A tyrosine on a strand of the target, a YaeQ family protein, sits against helices 2 and 3 of a 72-residue minibinder.

Target sequence: MALTATVRRAELQISDMDRGYYANHSLTLAQHPSETDERLMVRLLAFALFADDRLEFGRGLSNDDEPDLWRRDYTGDPDLWIDLGQPDESRVRKACNRSREAVVIGYGGQATETWWKKQANALGRQRNLRVLELDSQATEALGALIQRGMRFDVIIQDGEVQMLADQGNVTLTPIVRQAPAE

Starting binder: MKEKFDKAFAEVQKELGPKNKRLAKFAYRLRLDFLKTKDKEKSKKIIESMISLAERVGVDSSKLEKLLKAIQ

Co-folded model of the target and the binder:
């Protein structure tokens, strides 16, 4: 039973030139008391990067069966599974086995670099896995923009993401550590 | 109909230039995508993106808003 989640509302006007995807999304997120402002804002950034009419947030602080974000087909099976942070090898394997595509979005600076150096060979065996790394100064700055109600214009162009809000702007280019095999 | 939208896009793009050159360049690319797409729903979403951008930087988008309402 979740006792004290803070409700965050975000409106994202997404202009993704790399995918030709343009949409406005009105989102409600529950921020669990143990979830940092940075992590919540990385959830929003992840949503923008992979935005889709059926993309959803997971139900909150983890269970083994739900990612941080996912898209499910009409039968309820995941076709996109997105985990944030530094998931261990068994968690990544589960994501890759249960979903058509899996994504890990690493953030947190040195912890993520250390995680990647240790995991890269094992994760490289997963043919449907994408691994992205986010700059820690950018994700910290993004966390500082959190408000109860937020509105962002999100511009994605040539791999660069601009998150534009009245209270501030953050620009970053995710590092692609691993792309799915084709 | 596209000609009227394109002219309205160009007016917004022109007003953005003095305020923010990087956003004006982005608006130019958005205008080009609008001219290329044949999907009516995608066209509406592109117009909405331009309106949102104009509002963020205080540029008049009223012509785009009127044209969008006319085709909804």

Beyond this residue, Tyr22, the target offers nonpolar Met17, Ile155 and Leu164 among acidic Asp153, Asp158, Glu160 and Asp166. Every structure and binding verdict here comes from computation, not measurement. Each variant is built on and compared with the incumbent, the best design so far.

## Variant 1

The predicted outcome for S52Q with L53V, against the starting binder, is a loss. On helix 3, Ser52 hydrogen-bonds to target Arg151 and Asp153, whereas the longer glutamine bonds to target Gln13 instead. Position 53 only grazes the target either way. The lost serine bonds may explain the decline, though neither substitution is isolated.

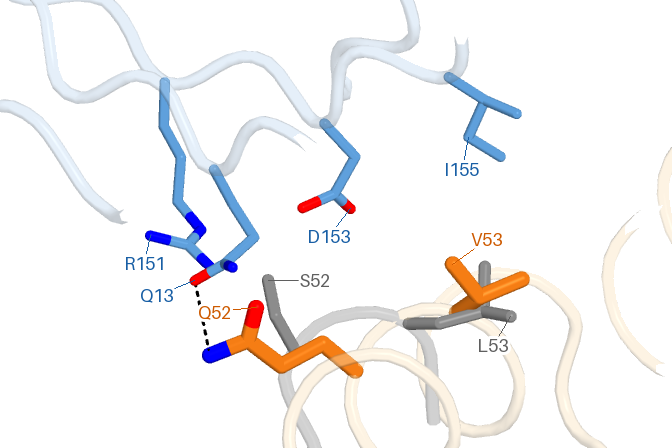
S52Q and L53V near target Gln13, Arg151, Asp153 and Ile155, with old side chains gray, new ones orange and target residues blue. Throughout, dashed lines are the polar contacts of just the one model drawn; the text follows the consensus of the predictions, so the two can differ.

## Variant 2

Under K42L with R56D, interaction is predicted to be strongly disfavoured, and no reliable pose emerges. On helix 3, Lys42 contacts target Gly20 and Tyr22, while Arg56 forms salt bridges with target Asp153 and Asp166. An aspartate facing those acids would probably be repelled.

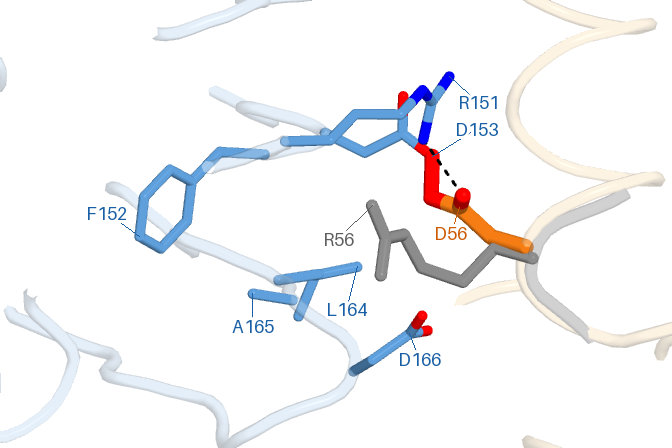
R56D beside target Arg151, Asp153, Leu164 and Asp166.

## Variant 3

If E55K and K69S are introduced, the target is expected to find an essentially unchanged partner. Binder Glu55 only brushes target Arg151, and neither Lys55 nor position 69, on helix 4, holds a lasting contact. The starting binder remains the incumbent.

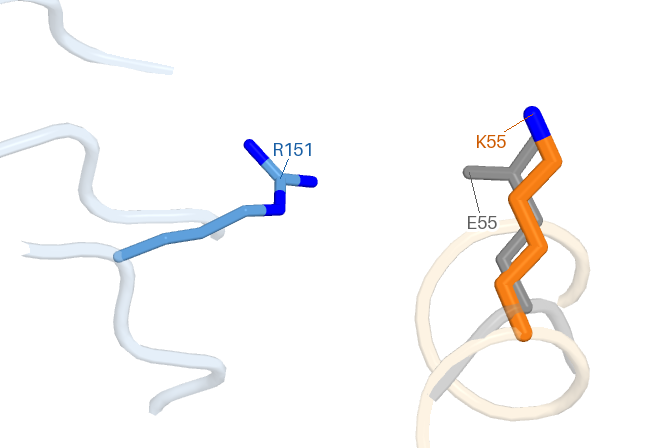
E55K near target Arg151.

## Variant 4

D33N with R56K seems to diminish predicted affinity sharply, leaving the pose uncertain. Asp33, on helix 2, hydrogen-bonds to target Tyr22, and Arg56 to the backbone of target Arg151 and Leu164. Lysine keeps the charge but lacks arginine's broad array of donors, which may matter, although the neutralized Asp33 could also contribute.

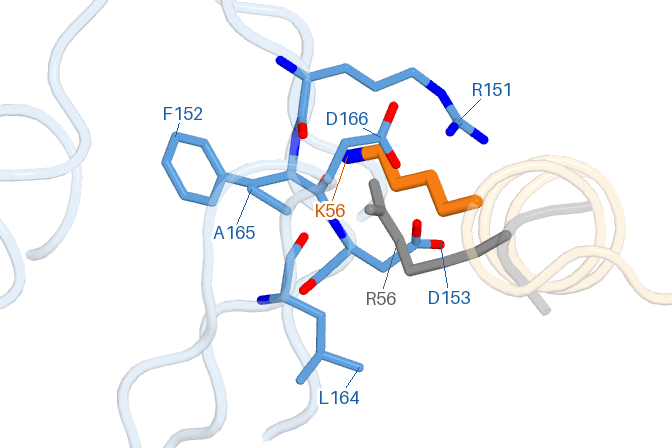
R56K laid onto the earlier pose, near target Arg151, Asp153, Leu164 and Asp166.

## Variant 5

Against the incumbent, the computed outcome for F26L with S52E is a large loss, with no dependable placement. Phe26, on helix 2, rests against target Ser15, Met17 and Ile155. Leucine may cover that patch less well, while Glu52 would bring negative charge beside target Asp153.

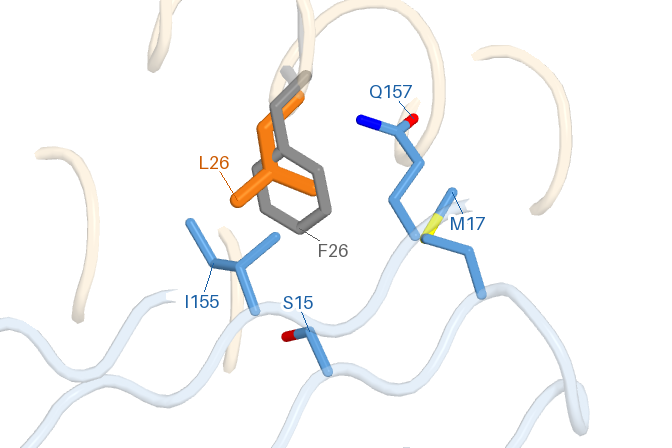
F26L laid onto the earlier pose, near target Ser15, Met17 and Ile155.

## Variant 6

With R22E and D33I, modelled interaction is heavily disfavoured, and the binder finds no convincing position. Both substitutions plausibly break polar links from helix 2: glutamate reverses the charge that pairs Arg22 with target Glu160, and isoleucine cannot reproduce Asp33's hydrogen bond to target Tyr22.

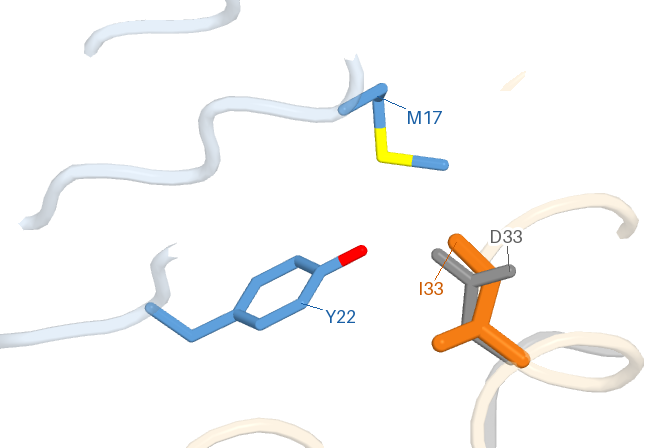
D33I laid onto the earlier pose, near target Met17 and Tyr22.

## Variant 7

If R22K and T37S are introduced, the target is expected to find a tighter partner. Lys22 keeps the salt bridge to target Glu160 and also lies against Gln162, while binder Asp33 gains packing with target Tyr22. Loop position 37 makes no lasting contact, so R22K is the likelier, though unproven, contributor. This variant becomes the incumbent.

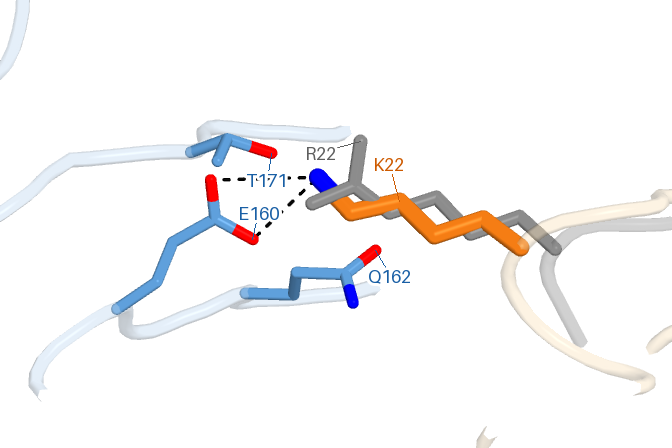
R22K beside target Glu160, Gln162 and Thr171.

## Variant 8

S49F with R56D appears to cut predicted affinity severely, and the binder sits differently. Helix 3 position 49 trades a hydrogen bond to target Ser15 for packing against Ser15 and Met17. Asp56 bonds to target Gln13 in place of arginine's whole network, whose loss is probably costly.

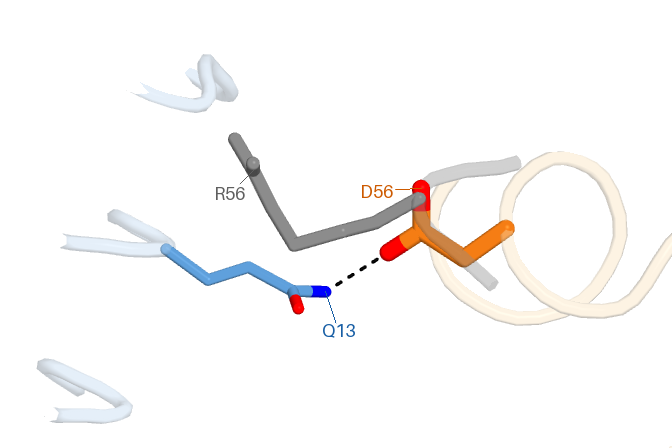
R56D near target Gln13, with the old binder laid onto the new pose.

## Variant 9

The predicted outcome for K42Y with L53V, relative to the incumbent, is a gain. Where the incumbent's Lys42 meets only target Tyr22, Tyr42 also covers target Gly20 and hydrogen-bonds to its backbone. Val53 settles against target Asp153 and Ile155, which leucine merely skims. Binder Lys22 and Lys25 gain contact with target Gln157, and Lys25 pairs with target Asp158, while binder Leu23 and Arg29 shed some packing.

L53V also appears in the losing first variant, so its value may depend on its neighbours. Both substitutions carry forward into the new incumbent.

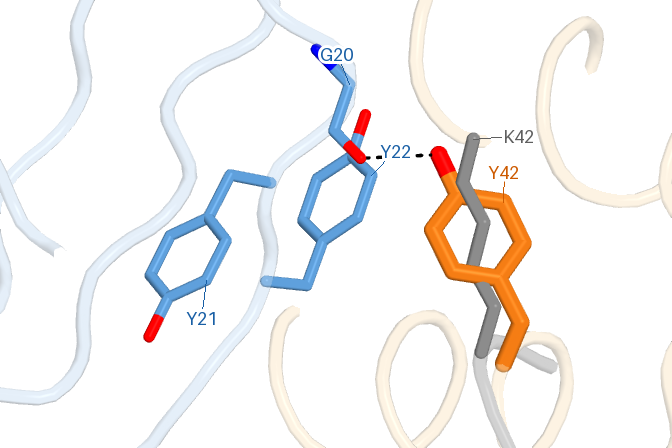
K42Y beside target Gly20, Tyr21 and Tyr22.

## Variant 10

Under K22L with R29F, interaction is predicted to be strongly disfavoured. These helix 2 positions still offer nonpolar contact, but their salt bridges to target Glu160, Asp18 and Asp158 vanish, as does binder Asp33's bond to target Tyr22. Packing apparently cannot replace charge pairing here.

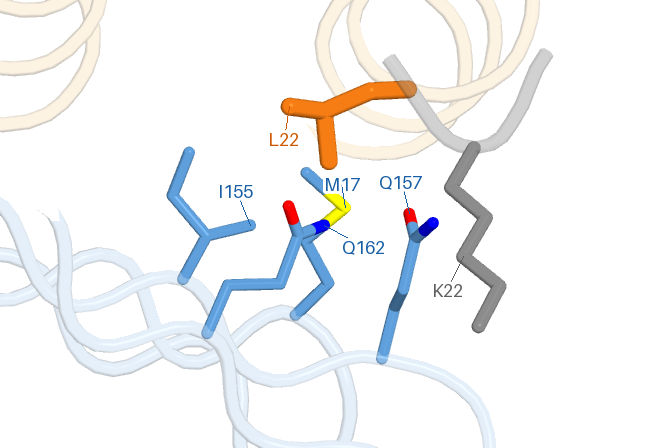
K22L near target Ile155, Gln157 and Gln162, with the old binder laid onto the new pose.

## Variant 11

With L23F and F34V built in, the target is expected to find much the same partner. Neither new helix 2 side chain holds a target contact. Binder Lys22 loses contacts, including its bridge to target Glu160, so the contacts do not fully explain the tie. The incumbent stays.

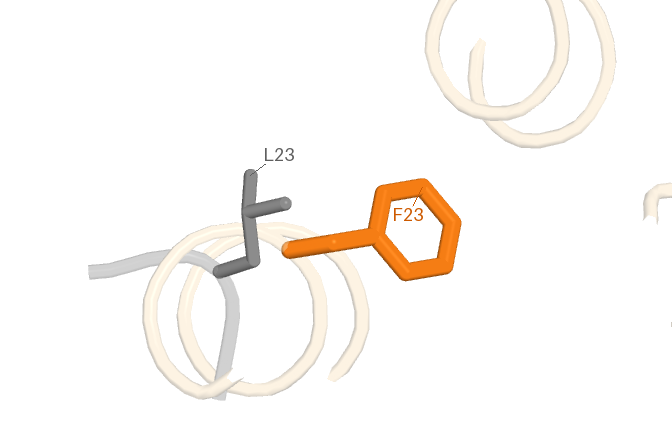
L23F with the old binder laid onto the new pose and no target residue close enough to draw.

## Variant 12

R29K with I46W seems to lower computed affinity greatly, and no trustworthy pose remains. Arg29 bonds to the backbone of target Met17 and bridges Asp18 and Asp158, a span lysine may not manage. On helix 3, tryptophan may be too bulky where Ile46 meets target Tyr22.

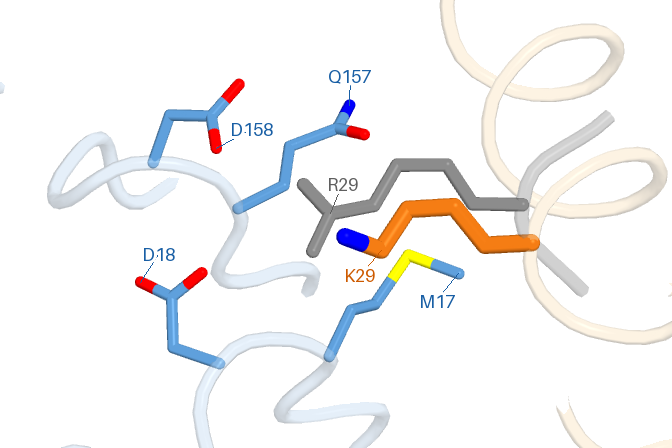
R29K laid onto the earlier pose, near target Met17, Asp18 and Asp158.

## Variant 13

The modelled outcome for binder Q13E with K25R is a wash, so the incumbent stands. Position 13, on helix 1, has no steady partner. Arg25, on helix 2, repeats lysine's packing against target Gln157 and its salt bridge to Asp158.

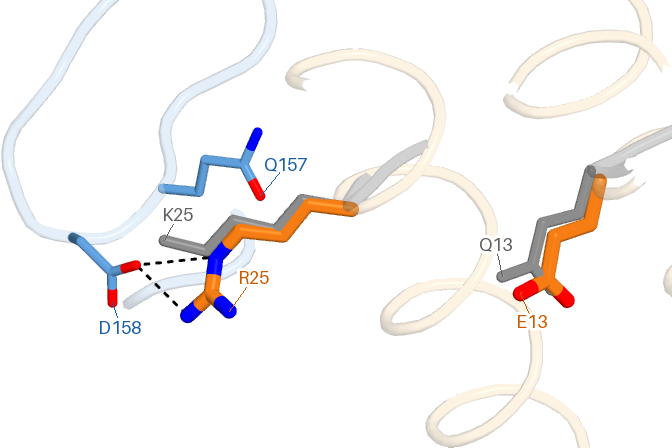
Binder substitutions K25R and Q13E, with target Gln157 and Asp158.

## Variant 14

Under K22I with R29T, predicted interaction is disfavoured. Ile22 still touches target Gln162 and Thr29 target Met17, but the salt bridges and hydrogen bonds of both positions disappear. This again suggests that the acidic edge of the site prefers basic partners.

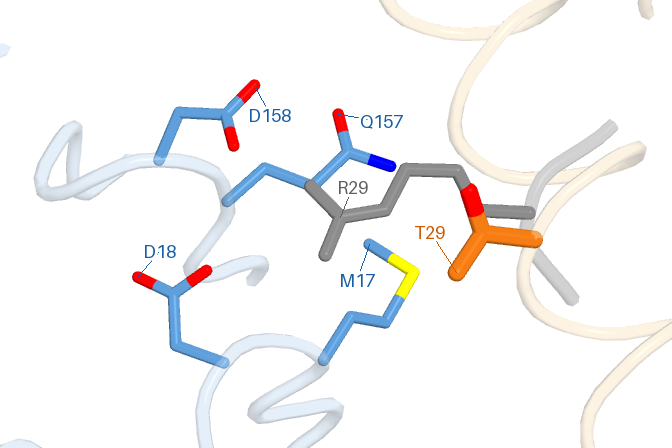
R29T beside target Met17, Asp18, Gln157 and Asp158.

## Variant 15

If Y42L and V53K are introduced, the target is expected to find a far looser partner, with no credible pose. Leucine lacks the ring and hydroxyl that Tyr42 presents to target Gly20 and Tyr22. Lysine may fit poorly in valine's space against target Ile155, despite nearby Asp153.

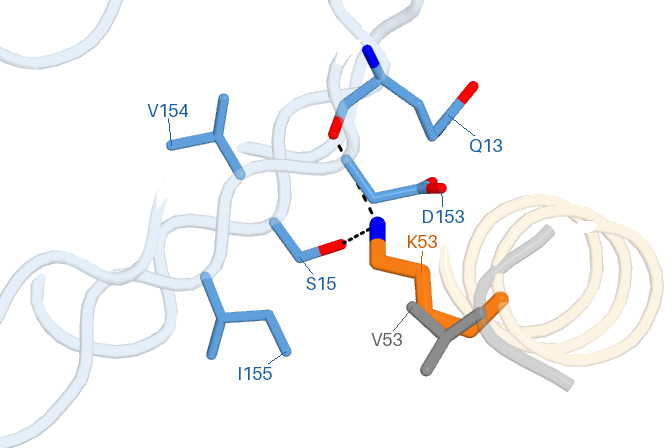
V53K near target Gln13, Ser15, Asp153 and Ile155.

## Variant 16

N20L with R56P appears to weaken predicted affinity drastically, leaving the binder's placement unresolved. Binder loop residue Asn20 hardly reaches target Gln162, so suspicion falls on proline, which removes the Arg56 side chain and may distort helix 3.

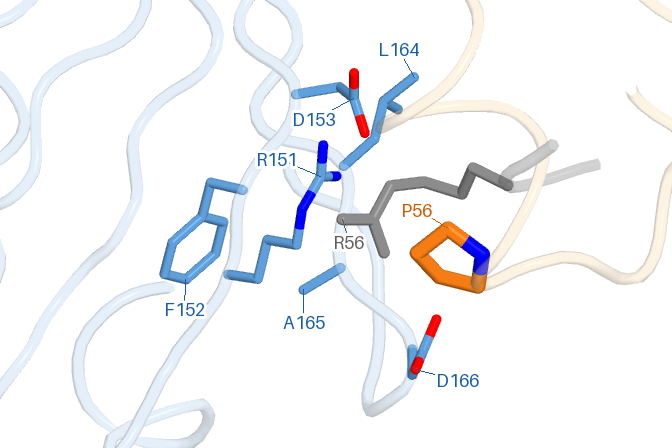
R56P laid onto the earlier pose, near target Arg151, Asp153, Leu164 and Asp166.

## Variant 17

The computed outcome for K45Y with I46M, against the incumbent, is a loss. Both helix 3 positions still touch target Tyr22, and Tyr45 adds target Ala23 and Asn24. However, binder Tyr42 gives up target Gly20, hydrogen bond included, for Tyr21, and binder Ser52 loses packing with target Gln13. These disruptions may outweigh the wider contact.

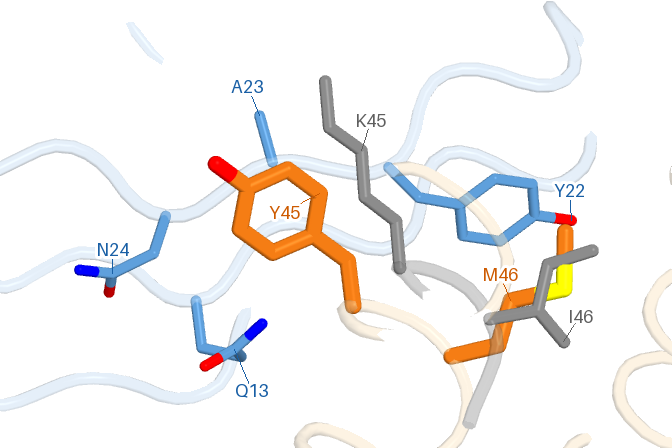
K45Y and I46M near target Gln13, Tyr22, Ala23 and Asn24.

## The resulting design

The best design is variant 9, which carries R22K, T37S, K42Y and L53V and is predicted to bind far better than the start, with a confidently modelled interface.

Final binder: MKEKFDKAFAEVQKELGPKNKKLAKFAYRLRLDFLKSKDKEYSKKIIESMISVAERVGVDSSKLEKLLKAIQ

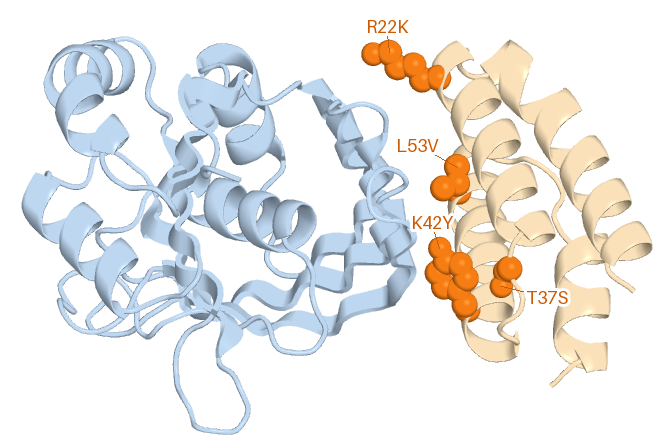
The whole final complex, with the target pale blue, the binder pale orange and side chains that differ from the start as orange spheres.

The predictions favour basic side chains facing the target's acids: binder Arg56 at Asp153 and Asp166, Arg29 at Asp18 and Asp158, Lys22 near Glu160, and lysine or arginine at position 25. Between them, they favour binder Phe26 over target Met17 and Ile155, compact Val53 alongside, and small hydrogen-bonding serines at 49 and 52. Around target Tyr22, the preferred binder set is aromatic Tyr42, hydrogen-bonding Asp33, and the aliphatic chains of Leu30, Lys45 and Ile46.

Because substitutions come in pairs, individual roles remain inferences. Still, every variant replacing binder Arg56, Arg29, Asp33, Ile46 or Ser52 fares worse. The predictions argue against placing acids opposite the target's acids, trading salt bridges for nonpolar contact, or adding bulk at binder positions 45 and 46.